# Substitutions in an antibody Fv against a Bacteroidota carrier domain-containing protein

Target, a carrier domain-containing protein from Bacteroidota: MDILNLIYESIDEINLDLESGKQIEKREDAILFGANSNLDSMGLVNLITIVEQKIEDITGEFISIADERAMSMEYNPFSDVSSLKKHVEMLLDENKN

Starting Fv, numbered sequentially along each chain: VH: QVQLVQSGAEVKKPGSSVKVSCKASGYTSSDYAIHWVRQAPGQGLEWMGWIAPAEDTTQYNEKFKGRVTITADKSTSTAYMELSSLRSEDTAVYYCARRYSGVMYWGQGTTVTVSS VL: DIQMTQSPSSLSASVGDRVTITCKASQNIDLYLAWYQQKPGKAPKSLISSKNTLVSGVPSRFSGSGSGTDFTLTISSLQPEDFATYFCQQHRSYPRTFGQGTKVEIK

The two are predicted to dock like this:
């Protein structure tokens, strides 16, 4: 499964509801959360929900991307696309055993 | 729109096997997972397992692991569930279901009756 | 396995009544619970997806609430087409498990 492409497809869905000047770019360093992000807290939650849904739709596997561990980490796994991709990959690897 | 069409009702004897088909149609690809769920008469729903064709993986409820085999044919967008060593307790309606955008879409159900 | 316990197993109600059905998980499932409606002889139909999200096309009189282990499906004003059996289902862990169902009947 191509996690990066799955995140980009999730961004496409979020972008349908955003003004053209506020849309999230589909690139690995695109900012998702923080002072320079076009997403507010609700927008980030919506993106995470779509990513979780797409993973379960395709694999049958459920993972919780925004669980308590993600909220308590010393770095923010949601800051950009690259960080989110690595976090999702880590969670999927753990779910396999 | 997602539609799942299952094979017709079956009457089986104890000790035999049954294979139920589930053909997916609509815009969803053959890459999406297919779940199998059964419902005995007057009873609740029981998850049997799933196949994820994109990952070429299956997972089974341990209750059925020795008796259930779930397969898929991506070229026909058809999933199959085979239950072996049938007993009267296996009399149920068998459903396939596919999750899309967080929503489960269900087949019409296949009644399997196991009687001697 | 996570056990899902629904209450009540059946209830009788009149058109216009507020109906509340509860579902309790034996372990924390966060917000990953779905609700289904099933009419006799028919396949289940999705009502509420995870995070208490109303499925598109489902009337707004249906709502889900709760998290962790305690969840509620509410029908704010029961309609004739709502007489059915309702199931909860967790999708946090394998195996996926369902509640035993709640039959809503005409009083």
């Amino acid at each position: 499964m191509d996690i990066l492409n799955l995140i980009y497809e999730s961004i496409d869905e979020i972008n349908l509801d955003l003004e053209s000047g506020k849309q999230i770019e589909k690139r690995e360093d695109a900012i998702l959360f923080g002072a320079n992000s076009n997403l507010d807290s609700m927008g980030l939650v919506n993106l995470i929900t779509i990513v979780e849904q797409k993973i379960e739709d395709i694999t049958g596997e459920f993972i919780s991307i925004a669980d308590e561990r993600a909220m308590s980490m010393e770095y923010n796994p949601f800051s950009d696309v690259s960080s989110l991709k690595k976090h999702v990959e880590m969670l999927l690897d753990e779910n396999k055993n | 729109q997602v539609q799942l069409v299952q094979s017709g009702a079956e009457v089986k004897k104890p000790g035999s096997s049954v294979k139920v088909s589930c053909k997916a149609s609509g815009y969803t690809s053959s890459d999406y997972a297919i779940h199998w769920v059964r419902q005995a008469p007057g009873q609740g729903l029981e998850w049997m397992g799933w196949i994820a064709p994109a990952e070429d993986t299956t997972q089974y409820n341990e209750k059925f692991k020795g008796r259930v085999t779930i397969t898929a044919d991506k070229s026909t967008s058809t999933a199959y569930m085979e239950l072996s060593s049938l007993r009267s307790e296996d009399t149920a309606v068998y459903y396939c279901a596919r999750r899309y955008s967080g929503v489960m879409y269900w087949g019409q159900g296949t009644t399997v009756t196991v009687s001697s | 396995d996570i056990q899902m316990t629904q209450s009540p197993s059946s209830l009788s109600a009149s058109v216009g009544d507020r109906v509340t059905i509860t579902c309790k998980a034996s372990q924390n499932i966060d917000l990953y619970l779905a609700w289904y409606q099933q009419k006799p002889g028919k396949a289940p139909k999705s009502l509420i997806s995870s995070k208490n999200t109303l499925v598109s096309g489902v009337p707004s009189r249906f709502s889900g609430s709760g998290s962790g282990t305690d969840f509620t499906l509410t029908i704010s004003s029961l309609q004739p087409e709502d007489f059915a059996t309702y199931f909860c289902q967790q999708h946090r862990s394998y195996p996926r498990t369902f509640g035993q169902g709640t039959k809503v009947e005409i009083k």

All structures and binding changes here are predictions from a computational model, not measurements.

## Trial 1

The substitution E to W at position H:55 ranked worse than the starting design, which remained the parent (H: and L: mark the heavy and light chains; target residues have no prefix). H:E55 had hydrogen-bonded to the M1 backbone and rested against T59. The variant could not be placed reliably, so crowding by the large indole is only a guess.

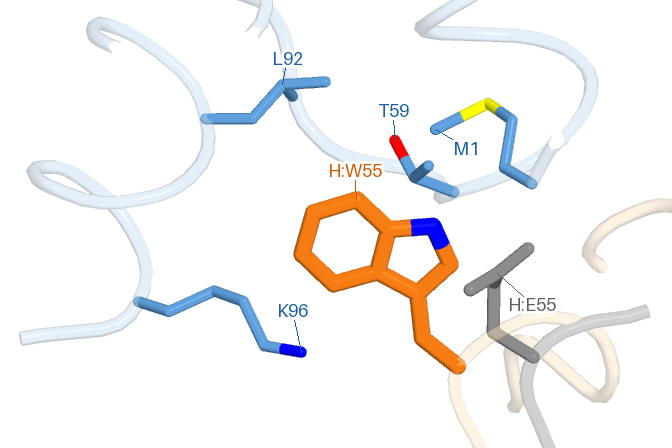
E to W at H:55 near M1, T59 and K96, with the old side chain gray, the new one orange and target residues blue. In every panel, a dashed line is a polar contact in that particular model; the text follows the consensus of the predictions, so the two can differ.

## Trial 2

R to Q at position H:99 was predicted to destabilize the complex. The arginine had lain against E56 and D57, forming salt bridges with both. No dependable pose emerged, but neutral glutamine presumably gave up that attraction without compensation.

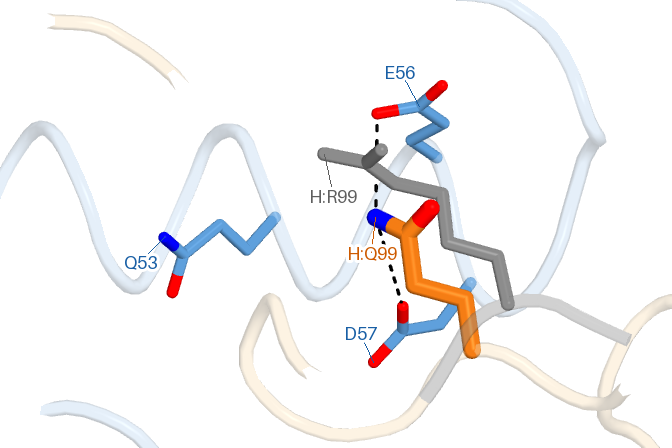
R to Q at H:99, beside Q53, E56 and D57.

## Trial 3

Y to E at H:32, A to M at H:33, R to Y at H:99 and G to D at H:102 together ranked lower. All four original residues touched D57, H:G102 only marginally. Adding two carboxylates and removing an arginine beside an aspartate may have caused repulsion, though the variant's geometry was uncertain.

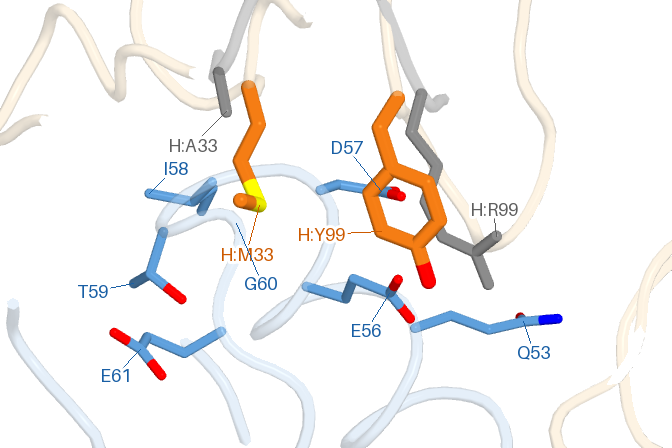
R to Y at H:99 and A to M at H:33, overlaid on the parent's pose near E56, D57 and T59.

## Trial 4

Combining A to L at H:52, Y to G at H:100, K to Y at L:51 and H to Q at L:91 was expected to give a weaker binder. In the parent, H:A52 sat against T59, L:K51 bonded to T49 and paired with E52, and L:H91 hydrogen-bonded to E56. Without a trustworthy pose, the cost could not be traced to any one substitution.

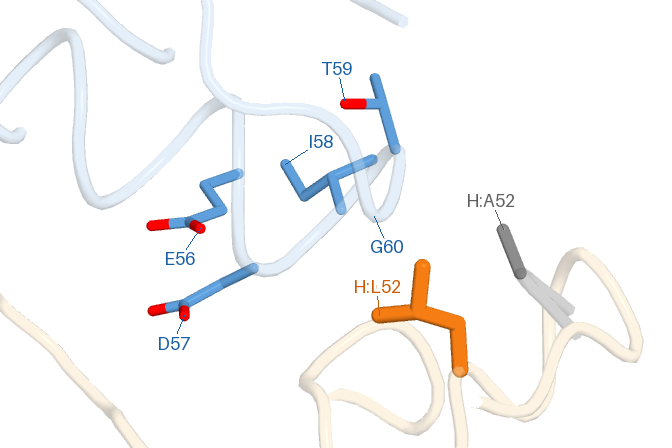
A to L at H:52, with the target stretch from E56 to G60.

## Trial 5

Y to K at position L:94 ranked better, and this variant became the parent. Tyrosine had hydrogen-bonded to the G60 and E61 backbone; lysine still lay along E61 but formed a salt bridge with it, the likely source of the gain. Nearby, H:W50 exchanged its packing against T59 for a hydrogen bond to that residue's backbone.

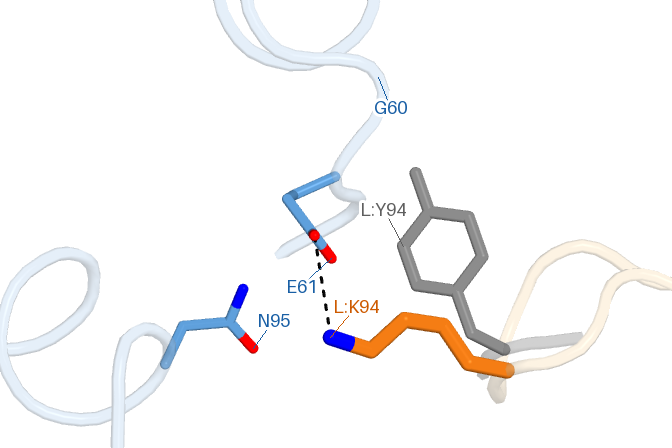
Y to K at L:94, near G60, E61 and N95.

## Trial 6

Y to L at H:32, A to L at H:33, Y to V at H:100 and S to N at H:101 left the ranking about the same and were not kept. The D57 contacts survived, and H:N101 added hydrogen bonds to E13 and K54. Losses may have offset that gain: H:33 gave up a backbone bond to I58, and H:W50 lost its T59 bond and E61 packing.

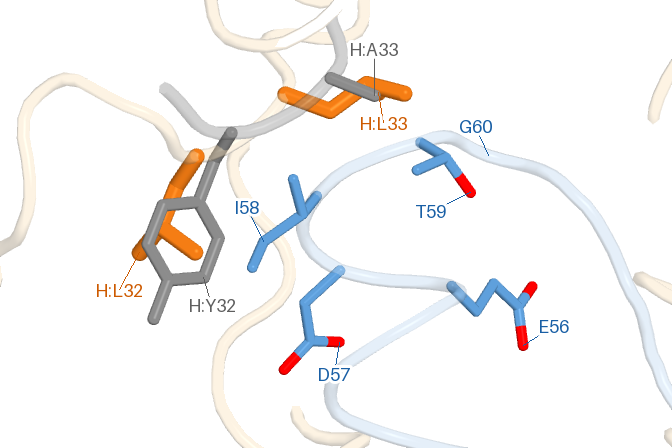
A to L at H:33 and Y to L at H:32, alongside D57, I58 and T59.

## Trial 7

Y to N at position L:32 was predicted to stabilize the complex and was carried forward. Both the aromatic ring and the smaller amide leaned on F62, so the contacts do not explain the improvement.

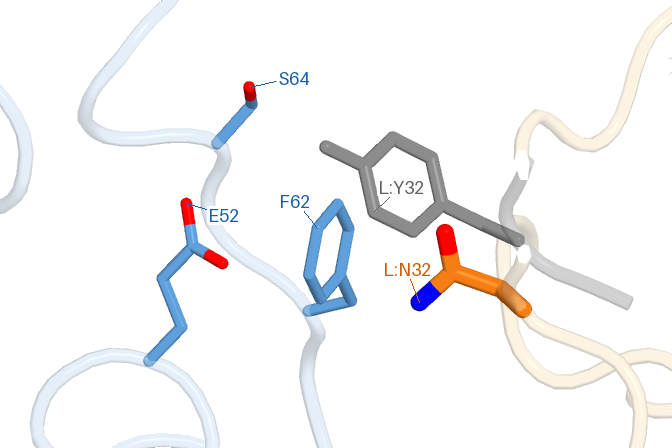
Y to N at L:32, near E52, F62 and S64.

## Trial 8

With K to N at position L:94, the design ranked worse. The shorter, neutral asparagine only grazed E61, and losing the salt bridge probably mattered. The heavy chain also lost the H:A33 backbone bond to I58, the H:W50 bond to T59 and the H:E55 packing against T59.

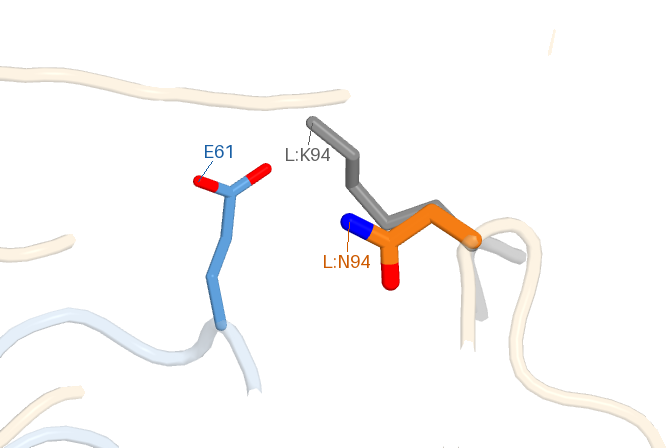
K to N at L:94, opposite E61.

## Trial 9

A variant with Y to R at H:32, A to L at H:52, E to S at H:55 and R to A at L:96 ranked far lower. It had no reliable pose, but alanine could not reproduce the L:R96 salt bridge to E56 or its bond to the G60 backbone. Nor could serine keep the salt bridge that H:E55 now made with K96. Either loss, or altered packing against D57 and T59, could have contributed.

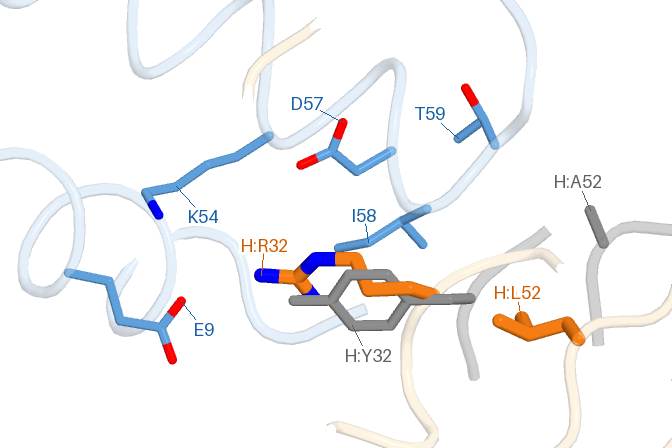
Y to R at H:32 and A to L at H:52, near D57, I58 and T59.

## Trial 10

T to D at H:57, Y to D at H:100, S to N at L:93 and K to N at L:94 jointly ranked higher, giving a new parent. The contacts explain this poorly. H:57 and L:93 made no lasting contact before or after, H:D100 sat near the like-charged target D57, and L:N94 again lost the E61 salt bridge. H:W50 did gain a hydrogen bond to the G60 backbone while losing the one to T59. Since L:N94 alone had ranked worse, its companions apparently compensated.

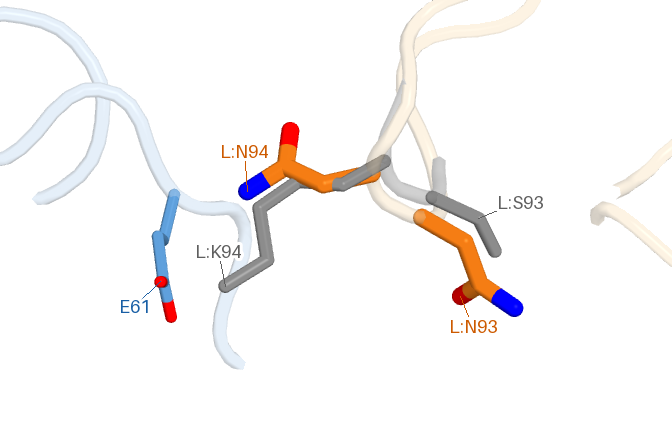
K to N at L:94 and S to N at L:93, with E61.

## Trial 11

The design with R to T at H:99, S to H at H:101 and S to D at L:50 was expected to be a stronger binder, and all three were kept. H:99 traded its E56 salt bridge for a hydrogen bond to D57. H:H101 retained the backbone bond to D57, added one to Q53, and both packed against and hydrogen-bonded to E13. L:50 lost a faint contact with Q53. Histidine's broader reach plausibly helped, although it was not isolated here.

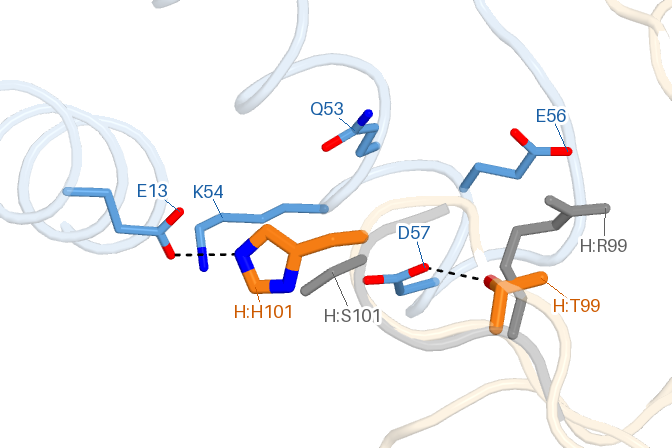
S to H at H:101 and R to T at H:99, among E13, Q53, E56 and D57.

## Trial 12

Four reversions, T to R at H:99, H to S at H:101, N to Y at L:32 and D to S at L:50, ranked far worse. H:R99 recovered its E56 salt bridge and L:Y32 bonded to E52, but H:101 lost E13 and Q53, and H:D57 came near the like-charged E61. The restored contacts seemingly mattered less than what was surrendered.

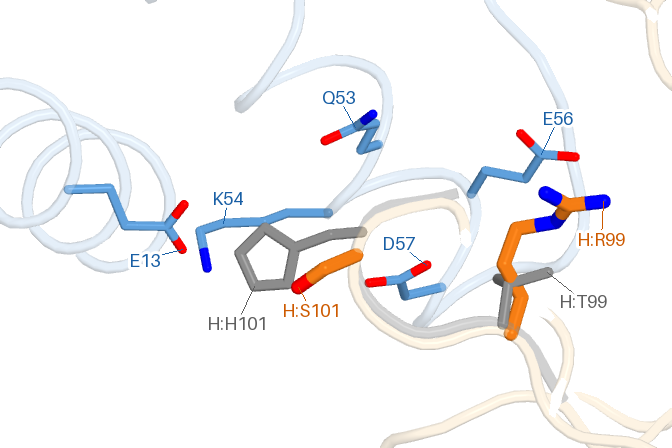
H to S at H:101 and T to R at H:99, with E13, Q53, E56 and D57.

## Trial 13

E to I at position H:55 ranked about level with the parent, which was retained. Glutamate had touched M1 and paired with K96, whereas isoleucine settled against T59. Nonpolar packing appears to have been a fair exchange for the salt bridge.

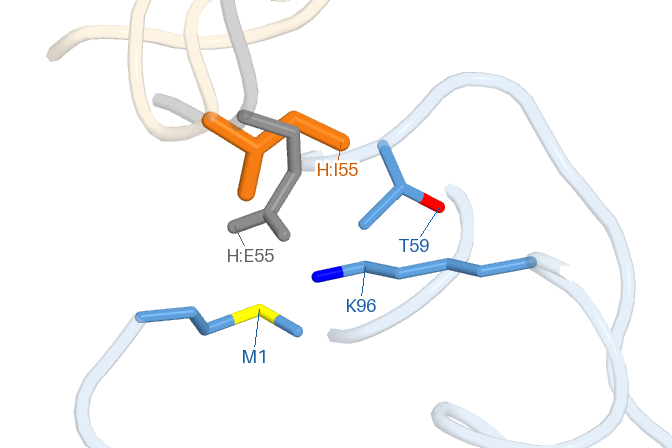
E to I at H:55, near M1, T59 and K96.

## Trial 14

The ranking hardly moved with H to R at position H:101, so histidine stayed. Arginine formed a salt bridge with E13, lay against I50 and K54, and still bonded to Q53 and D57. This suggests that either polar side chain was long enough to engage E13, with little to gain from extra packing.

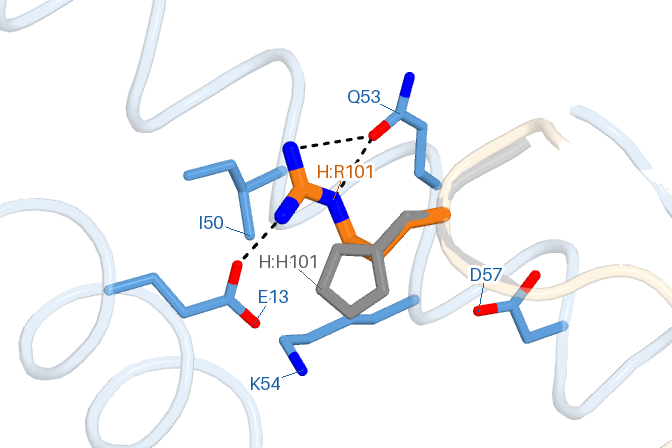
H to R at H:101, with E13, I50, Q53, K54 and D57.

## Trial 15

D to G at H:31, G to L at H:102 and R to W at L:96 were predicted to destabilize the complex severely. The two heavy-chain residues had only brushed the target, whereas L:R96 held E56 and the G60 backbone. Losing that arginine, as in trial 9, is the natural suspect, but the pose was unreliable and replacing H:G102 could also have distorted its loop.

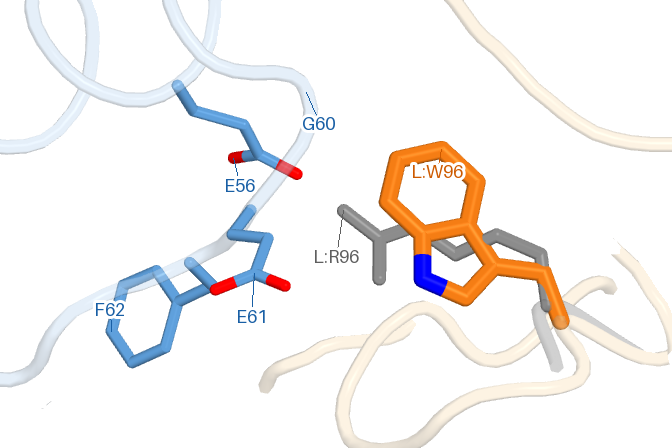
R to W at L:96, overlaid on the parent's pose near E56, G60, E61 and F62.

## Trial 16

A to P at position H:52 ranked far lower. Proline touched T59 as alanine had, but H:W50 lost its bond to the G60 backbone and L:D50 approached the like-charged E52, while L:H91 gained contact with F62. Proline's constrained backbone may have reshaped CDR-H2 and shifted the fit.

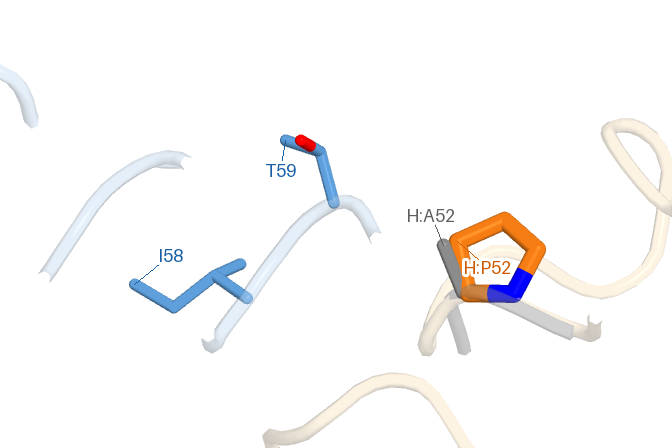
A to P at H:52, beside I58 and T59.

## The final design and what the target favors

The best design came from trial 11 and ranked far better than the start, with a confidently predicted interface. It carried H:D57, H:T99, H:D100, H:H101, L:N32, L:D50, L:N93 and L:N94.

Final sequence: VH: QVQLVQSGAEVKKPGSSVKVSCKASGYTSSDYAIHWVRQAPGQGLEWMGWIAPAEDDTQYNEKFKGRVTITADKSTSTAYMELSSLRSEDTAVYYCARTDHGVMYWGQGTTVTVSS VL: DIQMTQSPSSLSASVGDRVTITCKASQNIDLNLAWYQQKPGKAPKSLISDKNTLVSGVPSRFSGSGSGTDFTLTISSLQPEDFATYFCQQHRNNPRTFGQGTKVEIK

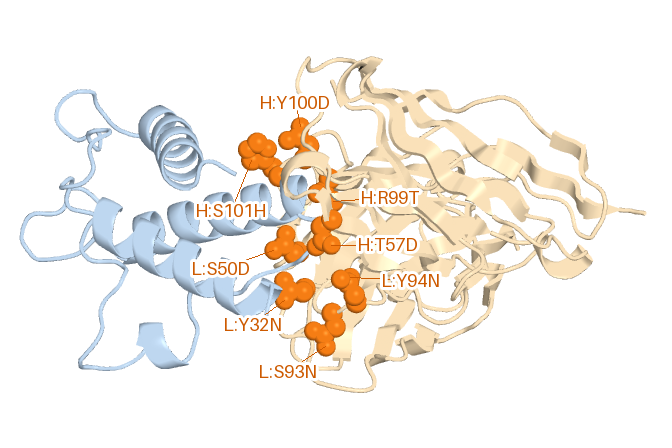
The final complex, with the target pale blue, the binder pale orange and side chains that differ from the start as orange spheres.

The predictions favor hydrogen-bond donors and selectively placed positive charge against this acidic surface. L:R96 and L:H91 held E56, and L:K51 bonded to T49. H:Y32, H:T99 and the H:33 and H:101 backbones surrounded D57, while histidine or arginine at H:101 reached E13. Along the loop side, the favored arrangement put small H:A52 against T59, aromatic H:W50 over G60 and E61, and asparagine rather than tyrosine at L:32 against F62. H:55 accepted glutamate or isoleucine. Lysine was the best single choice tried at L:94, with asparagine succeeding only in combination.

The predictions argue against proline at H:52, tryptophan at H:55 and glutamine at H:99. They also discourage replacing L:R96, although that was only ever tried alongside other substitutions.